The target is a YpoC family protein from Sporosarcina, possibly a single domain of it. The site is a largely helical surface bordered by the protein's N-terminal loop, and the binder is a 120-residue nanobody. Every structure and every effect on binding described here comes from computation, with nothing measured.

Target sequence: MMSFHPSRENLESFQNDWIVLKGKLAIAFSEENQKKSDLMREAIGLYHSFISTFTRDVATSDDEGMDIRPLNAKERLRFIEEKMSGRFAFIQLDALFSEAMKKAASQLARIHR

Starting nanobody: QVQLQESGGGLVQPGGSLRLSCTASESLSYVISRGWYRQISGKERELVARIGPMSSGADYSDSVKGRFTITRDNTKNTVYLQMNSLKRGDTAVYYCNAEVYRKLQTVNIWGQGTQVTVSS

Residues are numbered sequentially along each chain, without an antibody numbering scheme. In the starting model, the nanobody's CDR1 and CDR3 loops lie against the target's helical stretch from Arg41 to Ser49. CDR2 touches that stretch too and reaches across to Ser13, Asp17, Val20 and Leu21, as well as Phe4 in the N-terminal loop. Each trial is compared with the parent, the best design up to that point.

## Trial 1: Asparagine at 54

How would you characterise the effect of M54N, in CDR2, on binding?

Result: Unfavourable, with binding predicted to suffer.

The binder's Met54 rests against the target's Asp17, Val20 and Leu21. Asparagine is shorter and polar, probably a poor partner for the valine and leucine. The variant has no reliable binding pose, so its contacts are unknown. The starting design remains the parent.

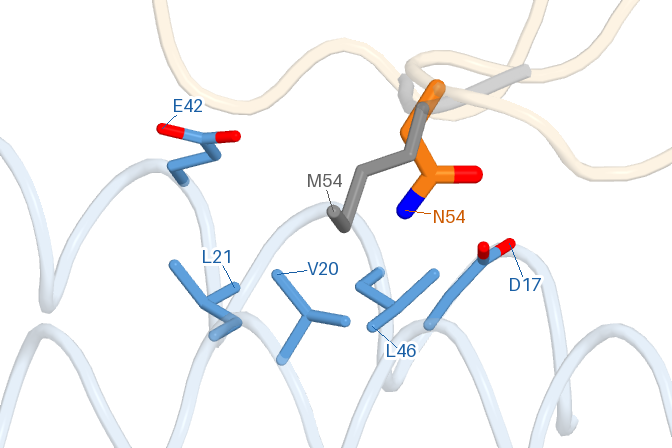
M54N near the target's Asp17, Val20 and Leu21, with the old side chain in gray, the new one in orange and target residues in blue. In every panel, a dashed line is a polar contact in that particular model; the discussion ignores those that don't recur across predictions.

## Trial 2: Leucine at 54

Is M54L likely to be harmful to binding?

Result: Yes, it is predicted to be harmful in this parent.

Leucine keeps the hydrophobic character of Met54, yet the model cannot place this variant with confidence either. Methionine's longer, unbranched chain may settle more easily against the target's Val20 and Leu21, at least with the rest of the interface as it stands. The substitution is dropped.

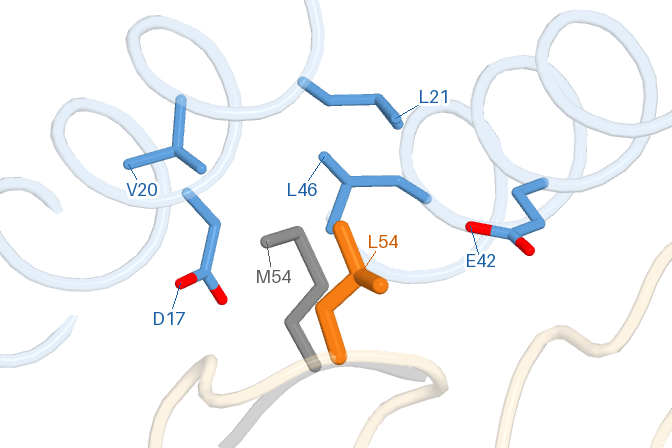
M54L beside the target's Asp17, Val20, Leu21 and Leu46.

## Trial 3: Lysine at 32, tyrosine at 53

What do I32K in CDR1 and P53Y in CDR2 do to binding?

Result: They greatly weaken predicted binding.

The binder's Ile32 sits against the target's His48 and Ser49, with a backbone hydrogen bond to Ser49, while Pro53 meets Leu46 and Ser49. Adding a charge and a large ring could disrupt this shared patch. No dependable pose emerges, neither substitution can be singled out, and both are discarded.

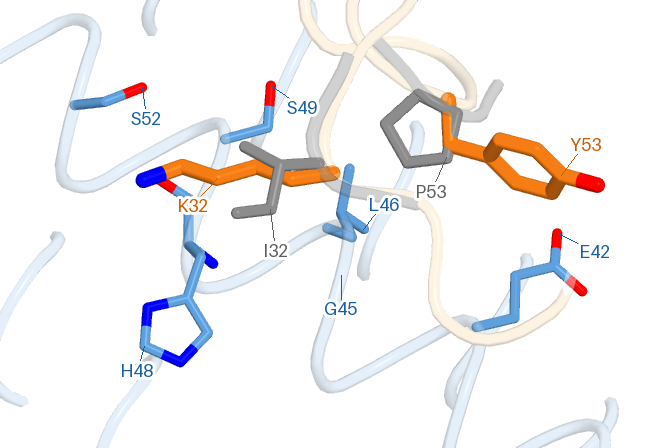
I32K and P53Y laid onto the parent's pose, near the target's Leu46, His48 and Ser49.

## Trial 4: Aromatics at 32 and 59

How does pairing I32F in CDR1 with D59Y in CDR2 affect binding?

Result: Very unfavourably, with a large predicted loss.

Phenylalanine may be too bulky for Ile32's place against the target's His48 and Ser49. The binder's Asp59 touches the target's Phe4, a plausible partner for tyrosine, but the variant's pose is too uncertain to show whether the rings meet. Either change could be responsible, and the parent stays.

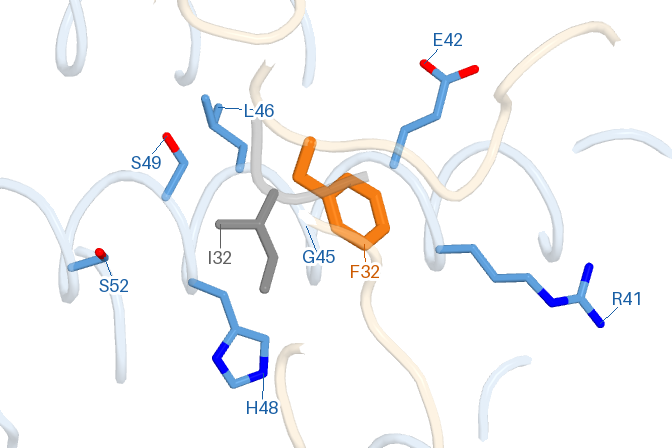
I32F beside the target's Gly45, Leu46, His48 and Ser49.

## Trial 5: Alanine at 52

Is G52A, in CDR2, likely to hurt binding?

Result: Yes, weaker binding is expected.

The binder's Gly52 only grazes the target's Ser49, yet adding a methyl group leaves the model unsure of the pose. There may be no room for it, or the loop may need glycine's backbone freedom just before Pro53. Glycine is retained.

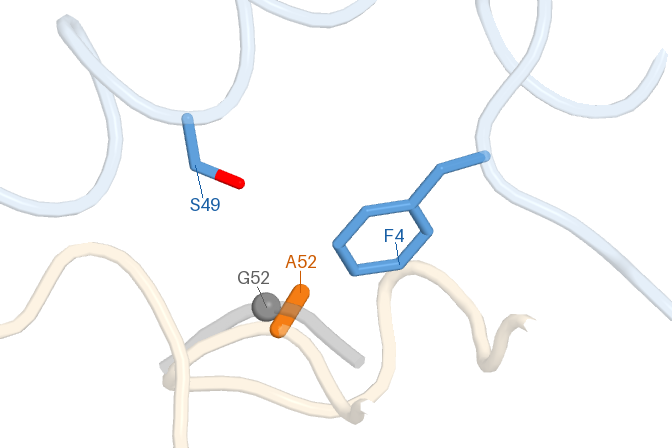
G52A with the target's Phe4 and Ser49.

## Trial 6: Phenylalanine at 53, glycine at 56

What do P53F and S56G, both in CDR2, do to binding?

Result: They sharply weaken it in the prediction.

In the parent, Pro53 lies against the target's Leu46 and Ser49, and Ser56 touches Ser13 and hydrogen bonds to Asp17. The pair removes both proline's rigidity and serine's hydroxyl, so the loop could lose its shape along with a polar anchor. The variant finds no convincing pose and is set aside.

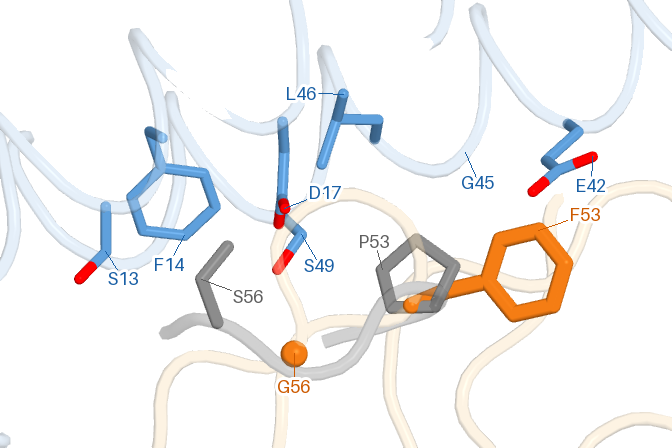
P53F and S56G laid onto the parent's pose, near the target's Ser13, Asp17, Leu46 and Ser49.

## Trial 7: Threonine at 32, serine at 101

How would you describe the effect of I32T in CDR1 with Y101S in CDR3?

Result: Unfavourable, as modelled binding declines.

The binder's Ile32 and Tyr101 both lean on the target's His48, and Tyr101 also covers Ile44. Smaller, polar replacements probably leave this surface poorly covered, although there is no trustworthy pose to confirm it or to divide the blame. Neither is kept.

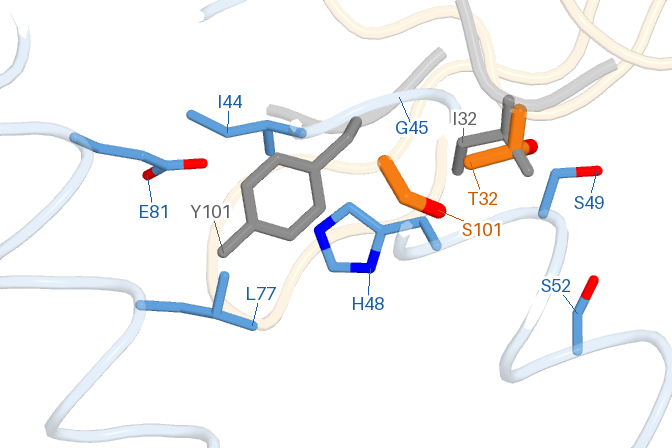
I32T and Y101S near the target's Ile44, His48, Ser49 and Glu81.

## Trial 8: Glycine at 55

Is S55G, in CDR2, likely to be harmful?

Result: No, it is predicted to be about neutral.

The binder's Ser55 only brushes the target's Asp17, and glycine makes no lasting contact. Neighbouring Ser56 also stops touching the target's Ser13, which suggests that neither interaction contributes much. With nothing gained, the parent is unchanged.

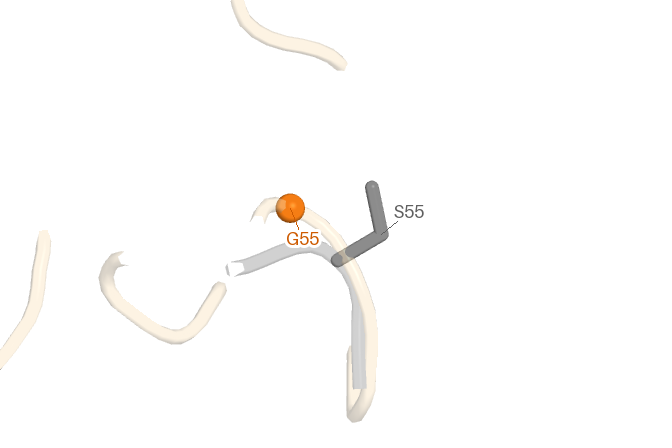
S55G, with no target residue close enough to be drawn.

## Trial 9: Glycine at 50

What does R50G, at the start of CDR2, do to binding?

Result: It weakens predicted binding.

The binder's Arg50 lies against the target's Phe4, and arginine's long chain and flat, charged tip suit an aromatic ring. Glycine offers no side chain and may also loosen the binder's backbone. The pose becomes uncertain, and arginine stays.

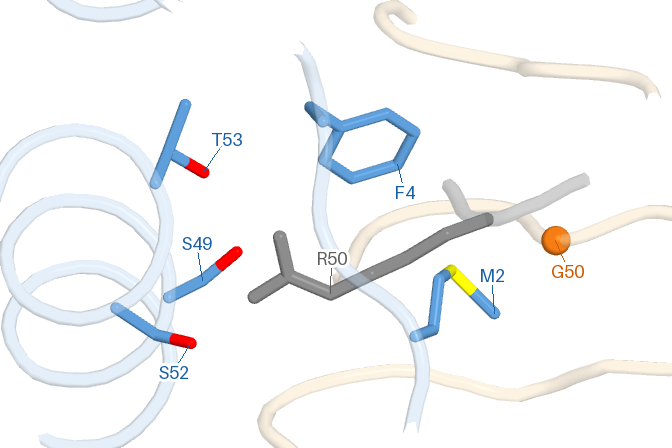
R50G near the target's Met2, Phe4 and Ser49.

## Trial 10: Arginine at 29

What is the effect of S29R, in CDR1, on binding?

Result: Unfavourable, with binding expected to drop.

The binder's Ser29 makes glancing contact with the target's Arg41. A second arginine here could bring both crowding and charge repulsion, though the model gives no firm pose in which to check. The substitution is not carried forward.

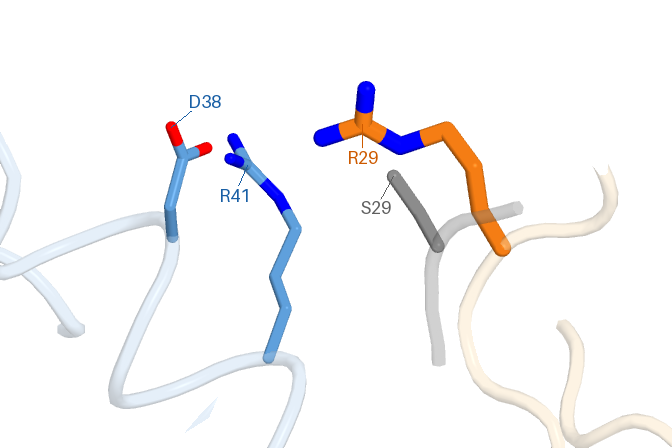
S29R beside the target's Asp38 and Arg41.

## Trial 11: Alanine at 50, leucine at 101

Are R50A in CDR2 and Y101L in CDR3 likely to harm binding?

Result: Yes, the predicted harm is large.

Alanine gives up most of the side chain that Arg50 lays on the target's Phe4. Leucine lacks the ring that Tyr101 presents to the target's Ile44 and His48. Trimming two separate parts of the interface plausibly explains the lack of a reliable pose, but their shares are unknown. Both are dropped.

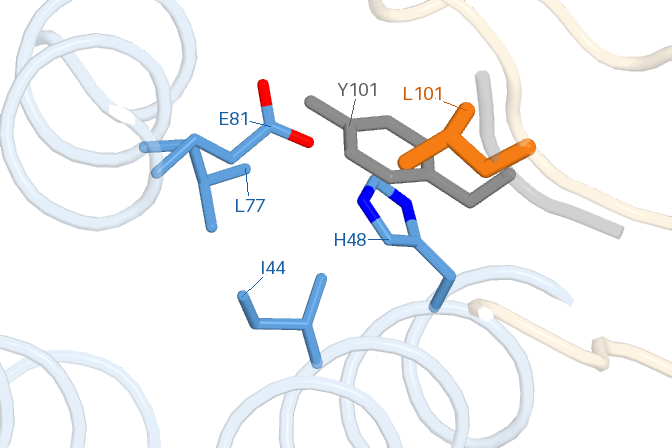
Y101L near the target's Ile44, His48, Leu77 and Glu81.

## Trial 12: Phenylalanine at 30, proline at 56

What do Y30F in CDR1 and S56P in CDR2 do to binding?

Result: They weaken it, according to the prediction.

The binder's Tyr30 nestles against the target's Arg41, Ile44 and Met84, and phenylalanine keeps the ring while losing the hydroxyl. Proline removes the Ser56 hydroxyl, a natural partner for the target's Asp17, and constrains the backbone. That looks the more disruptive change, but the two are not separated and the pose is unresolved. The parent stands.

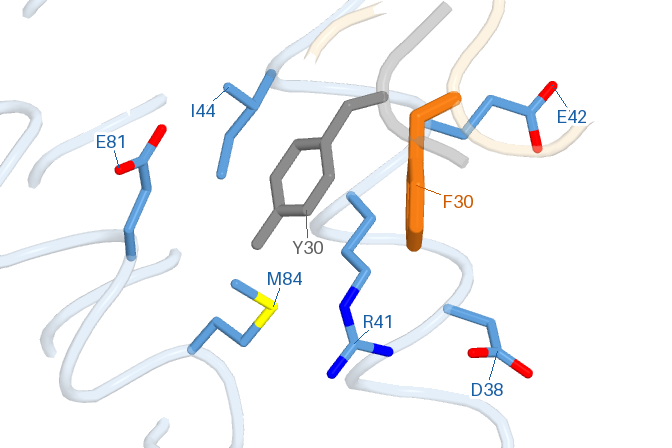
Y30F among the target's Arg41, Ile44, Glu81 and Met84.

## Trial 13: Leucine at 53

How would you characterise the effect of P53L, in CDR2?

Result: Strongly unfavourable, with predicted binding falling steeply.

Leucine might seem a good match for the target's Leu46, which the binder's Pro53 touches along with Ser49. Yet this substitution alone leaves no credible pose. Together with the tyrosine and phenylalanine variants, it suggests that the position needs proline's compactness, its hold on the backbone, or both. Proline stays.

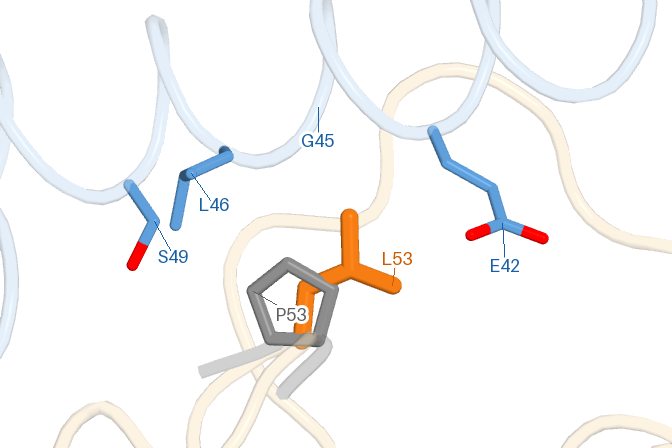
P53L beside the target's Glu42, Gly45, Leu46 and Ser49.

## Trial 14: Isoleucine at 57

Is G57I, in CDR2, likely to be harmful to binding?

Result: No, it is predicted to be highly beneficial.

The binder's Gly57 hardly reaches the target's Ser13, whereas isoleucine fits against Phe4, Ser13 and Phe14. It appears to fill an unused hydrophobic space, burying its branched side chain against the phenylalanines.

Elsewhere, the binder's Arg50 gains a hydrogen bond to the backbone of the target's Met2, while Ser56 loses its contact with the target's Ser13. This variant becomes the parent.

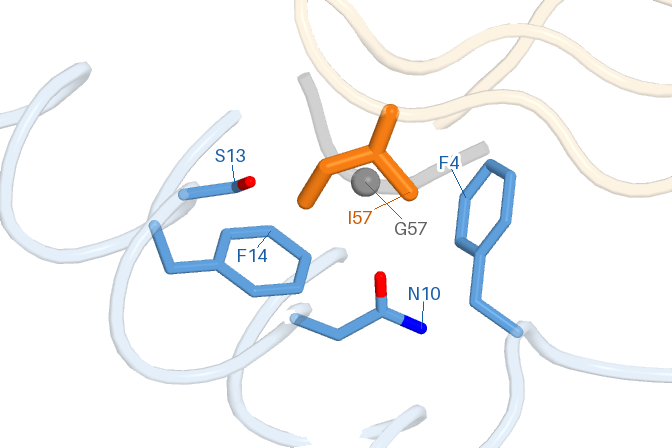
G57I with the target's Phe4, Asn10, Ser13 and Phe14.

## Trial 15: Leucine at 31, threonine at 58

What do V31L in CDR1 and A58T in CDR2 do to binding?

Result: They strengthen predicted binding.

Before and after, the binder's residue 31 only skims the target's Gly45 and Leu46, and residue 58 only skims Phe4. The contacts therefore do not explain the gain, and neither substitution can take sole credit. Both join Ile57 in the new parent.

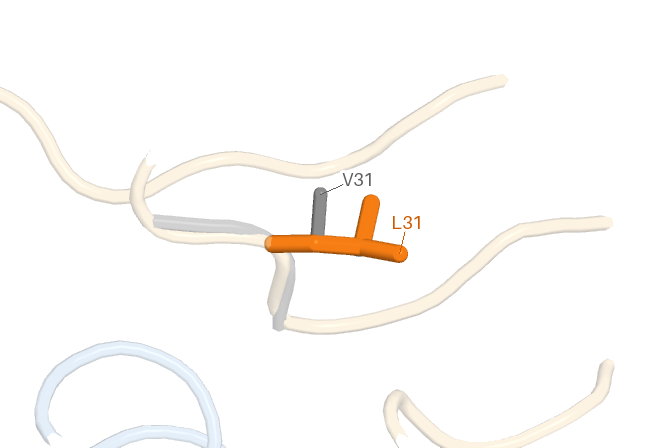
V31L, shown without target residues because none is close enough to draw.

## Trial 16: Glutamate at 33, lysine at 53

How does combining S33E in CDR1 with P53K in CDR2 affect binding?

Result: Very unfavourably, as modelled binding suffers badly.

In this parent, Ser33 touches the target's Phe4, and Pro53 still meets Leu46 and Ser49. Both replacements bring long, charged side chains up to hydrophobic residues, and the model cannot settle on a pose. Since P53L alone is so damaging, losing proline could be enough to explain this. The pair is discarded.

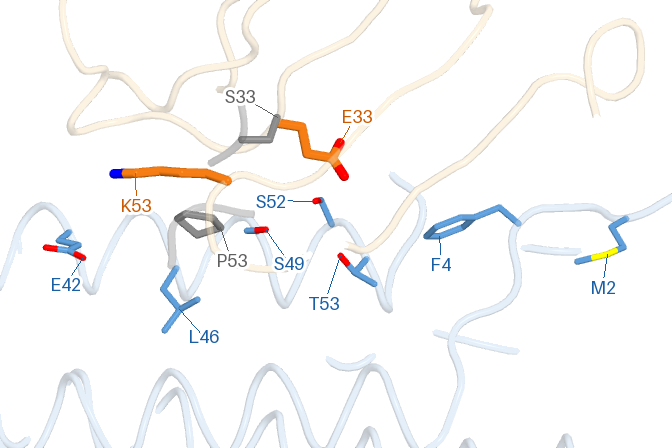
S33E and P53K near the target's Met2, Phe4, Leu46 and Ser49.

## Trial 17: Serine at 32, arginine at 54

Are I32S in CDR1 and M54R in CDR2 likely to hurt binding?

Result: Yes, a large loss is predicted.

Serine removes most of the bulk that Ile32 sets against the target's His48 and Ser49. The binder's Met54 now touches Leu46 as well as Asp17, Val20 and Leu21. Arginine could in principle pair with the aspartate, but would put charge in a mostly nonpolar patch. No reliable pose shows which change matters more, and neither is kept.

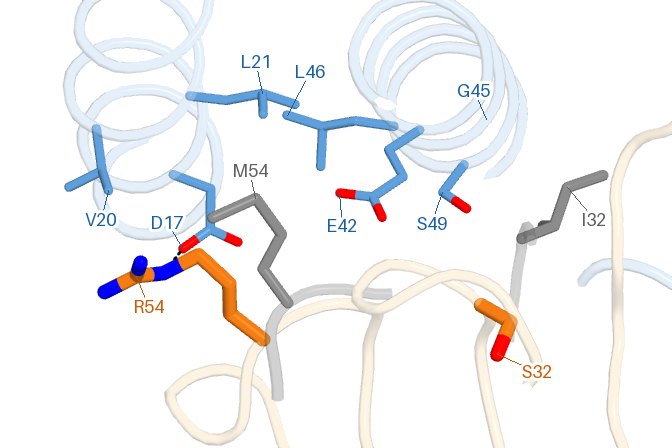
I32S and M54R near the target's Asp17, Val20, Leu21, Leu46 and Ser49.

## Trial 18: Leucine at 54, glutamate at 105

What do M54L in CDR2 and Q105E in CDR3 do to binding?

Result: Nothing notable, as predicted binding holds steady.

The binder's Leu54 keeps methionine's contacts with the target's Asp17, Leu21 and Leu46, and trades Val20 for Glu42. Residue 105 has no persistent target contact in either form.

M54L is harmful in trial 2, so context seems to matter. The improved parent may hold the pose well enough to tolerate leucine, though a contribution from Q105E cannot be excluded. The parent is unchanged.

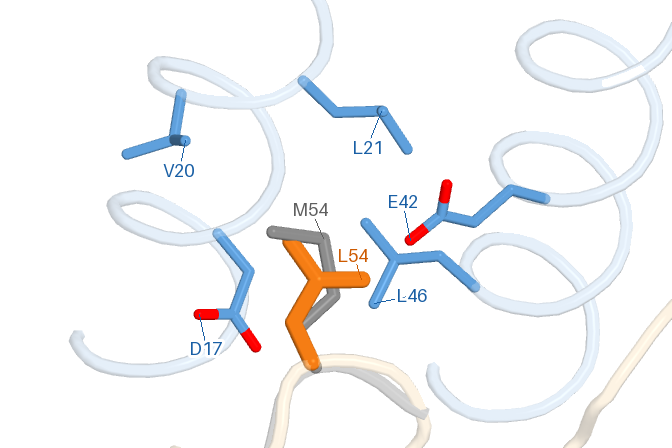
M54L among the target's Asp17, Val20, Leu21, Glu42 and Leu46.

## Trial 19: Serine at 57, tyrosine at 97

How would you characterise the effect of I57S in CDR2 with N97Y in CDR3?

Result: Unfavourable, with binding predicted to weaken.

Where Ile57 fits against the target's Phe4, Ser13 and Phe14, serine makes only faint contact with Asn10, Ser13 and Phe14. The binder's residue 97 has no stable target contact before or after.

The binder's Ser33 also lets go of Phe4, and Arg50 loses its packing and hydrogen bond with Met2. New hydrogen bonds from Tyr30 to the target's Glu81 and from Arg50 to the target's Ser52 evidently do not compensate, nor does the binder's Leu47 touching Phe4. Losing isoleucine is the likelier cause, given trial 14, but N97Y may contribute. Neither is kept.

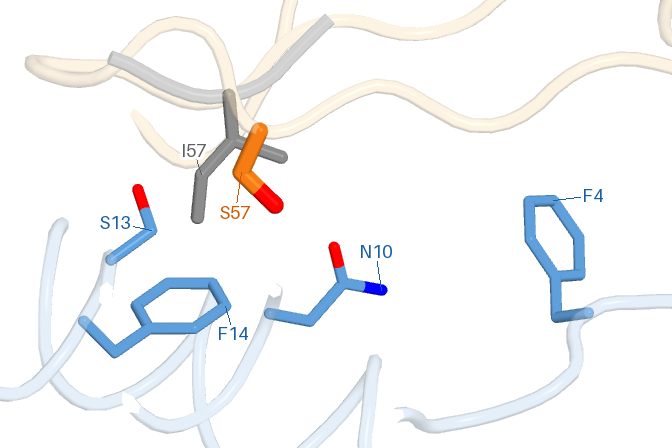
I57S with the target's Phe4, Asn10, Ser13 and Phe14.

## What the target wants

The best design is the one from trial 15, carrying V31L, G57I and A58T. It has a confidently modelled interface and is predicted to bind far better than the starting nanobody.

Final nanobody: QVQLQESGGGLVQPGGSLRLSCTASESLSYLISRGWYRQISGKERELVARIGPMSSITDYSDSVKGRFTITRDNTKNTVYLQMNSLKRGDTAVYYCNAEVYRKLQTVNIWGQGTQVTVSS

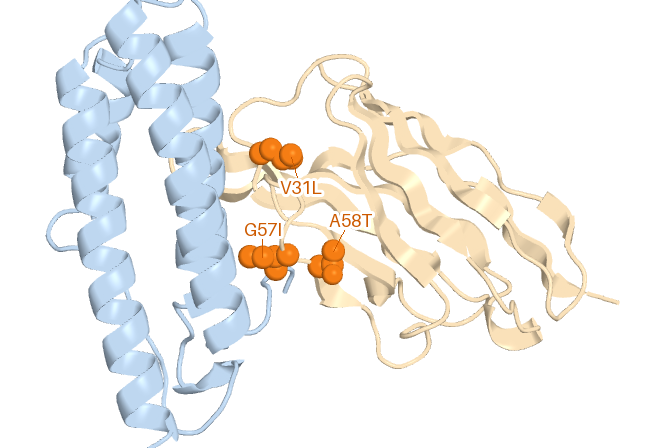
The whole final complex, with the target in pale blue, the binder in pale orange and the side chains that differ from the start as orange spheres.

Above all, the predictions favour a hydrophobic side chain such as isoleucine at binder position 57, against the target's Phe4 and Phe14. The binder's Ser33, Arg50 and Asp59 also gather around Phe4, and Arg50 hydrogen bonds to the backbone of the target's Met2 and Ser3. The rest of CDR2 does best with Gly52, Pro53 against the target's Leu46 and Ser49, and a nonpolar residue at 54 for Leu21 and its neighbours. Methionine is the safer choice there, with leucine tolerated in one setting.

The predictions also favour keeping the binder's Ser56 for its hydrogen bond to Asp17, Ile32 against His48 and Ser49, Tyr30 against Arg41 and Ile44, and Tyr101 against Ile44 and His48, with its hydrogen bond to Glu81. The evidence for these comes only from paired substitutions, as does the support for Leu31 and Thr58.

Designs fare worse in the model when they replace Pro53, enlarge Gly52, shorten Arg50, put a polar or charged side chain at 54, or bring arginine at 29 up to the target's Arg41. The favoured binder keeps its close-fitting loops intact and adds hydrophobic bulk where the target has room for it.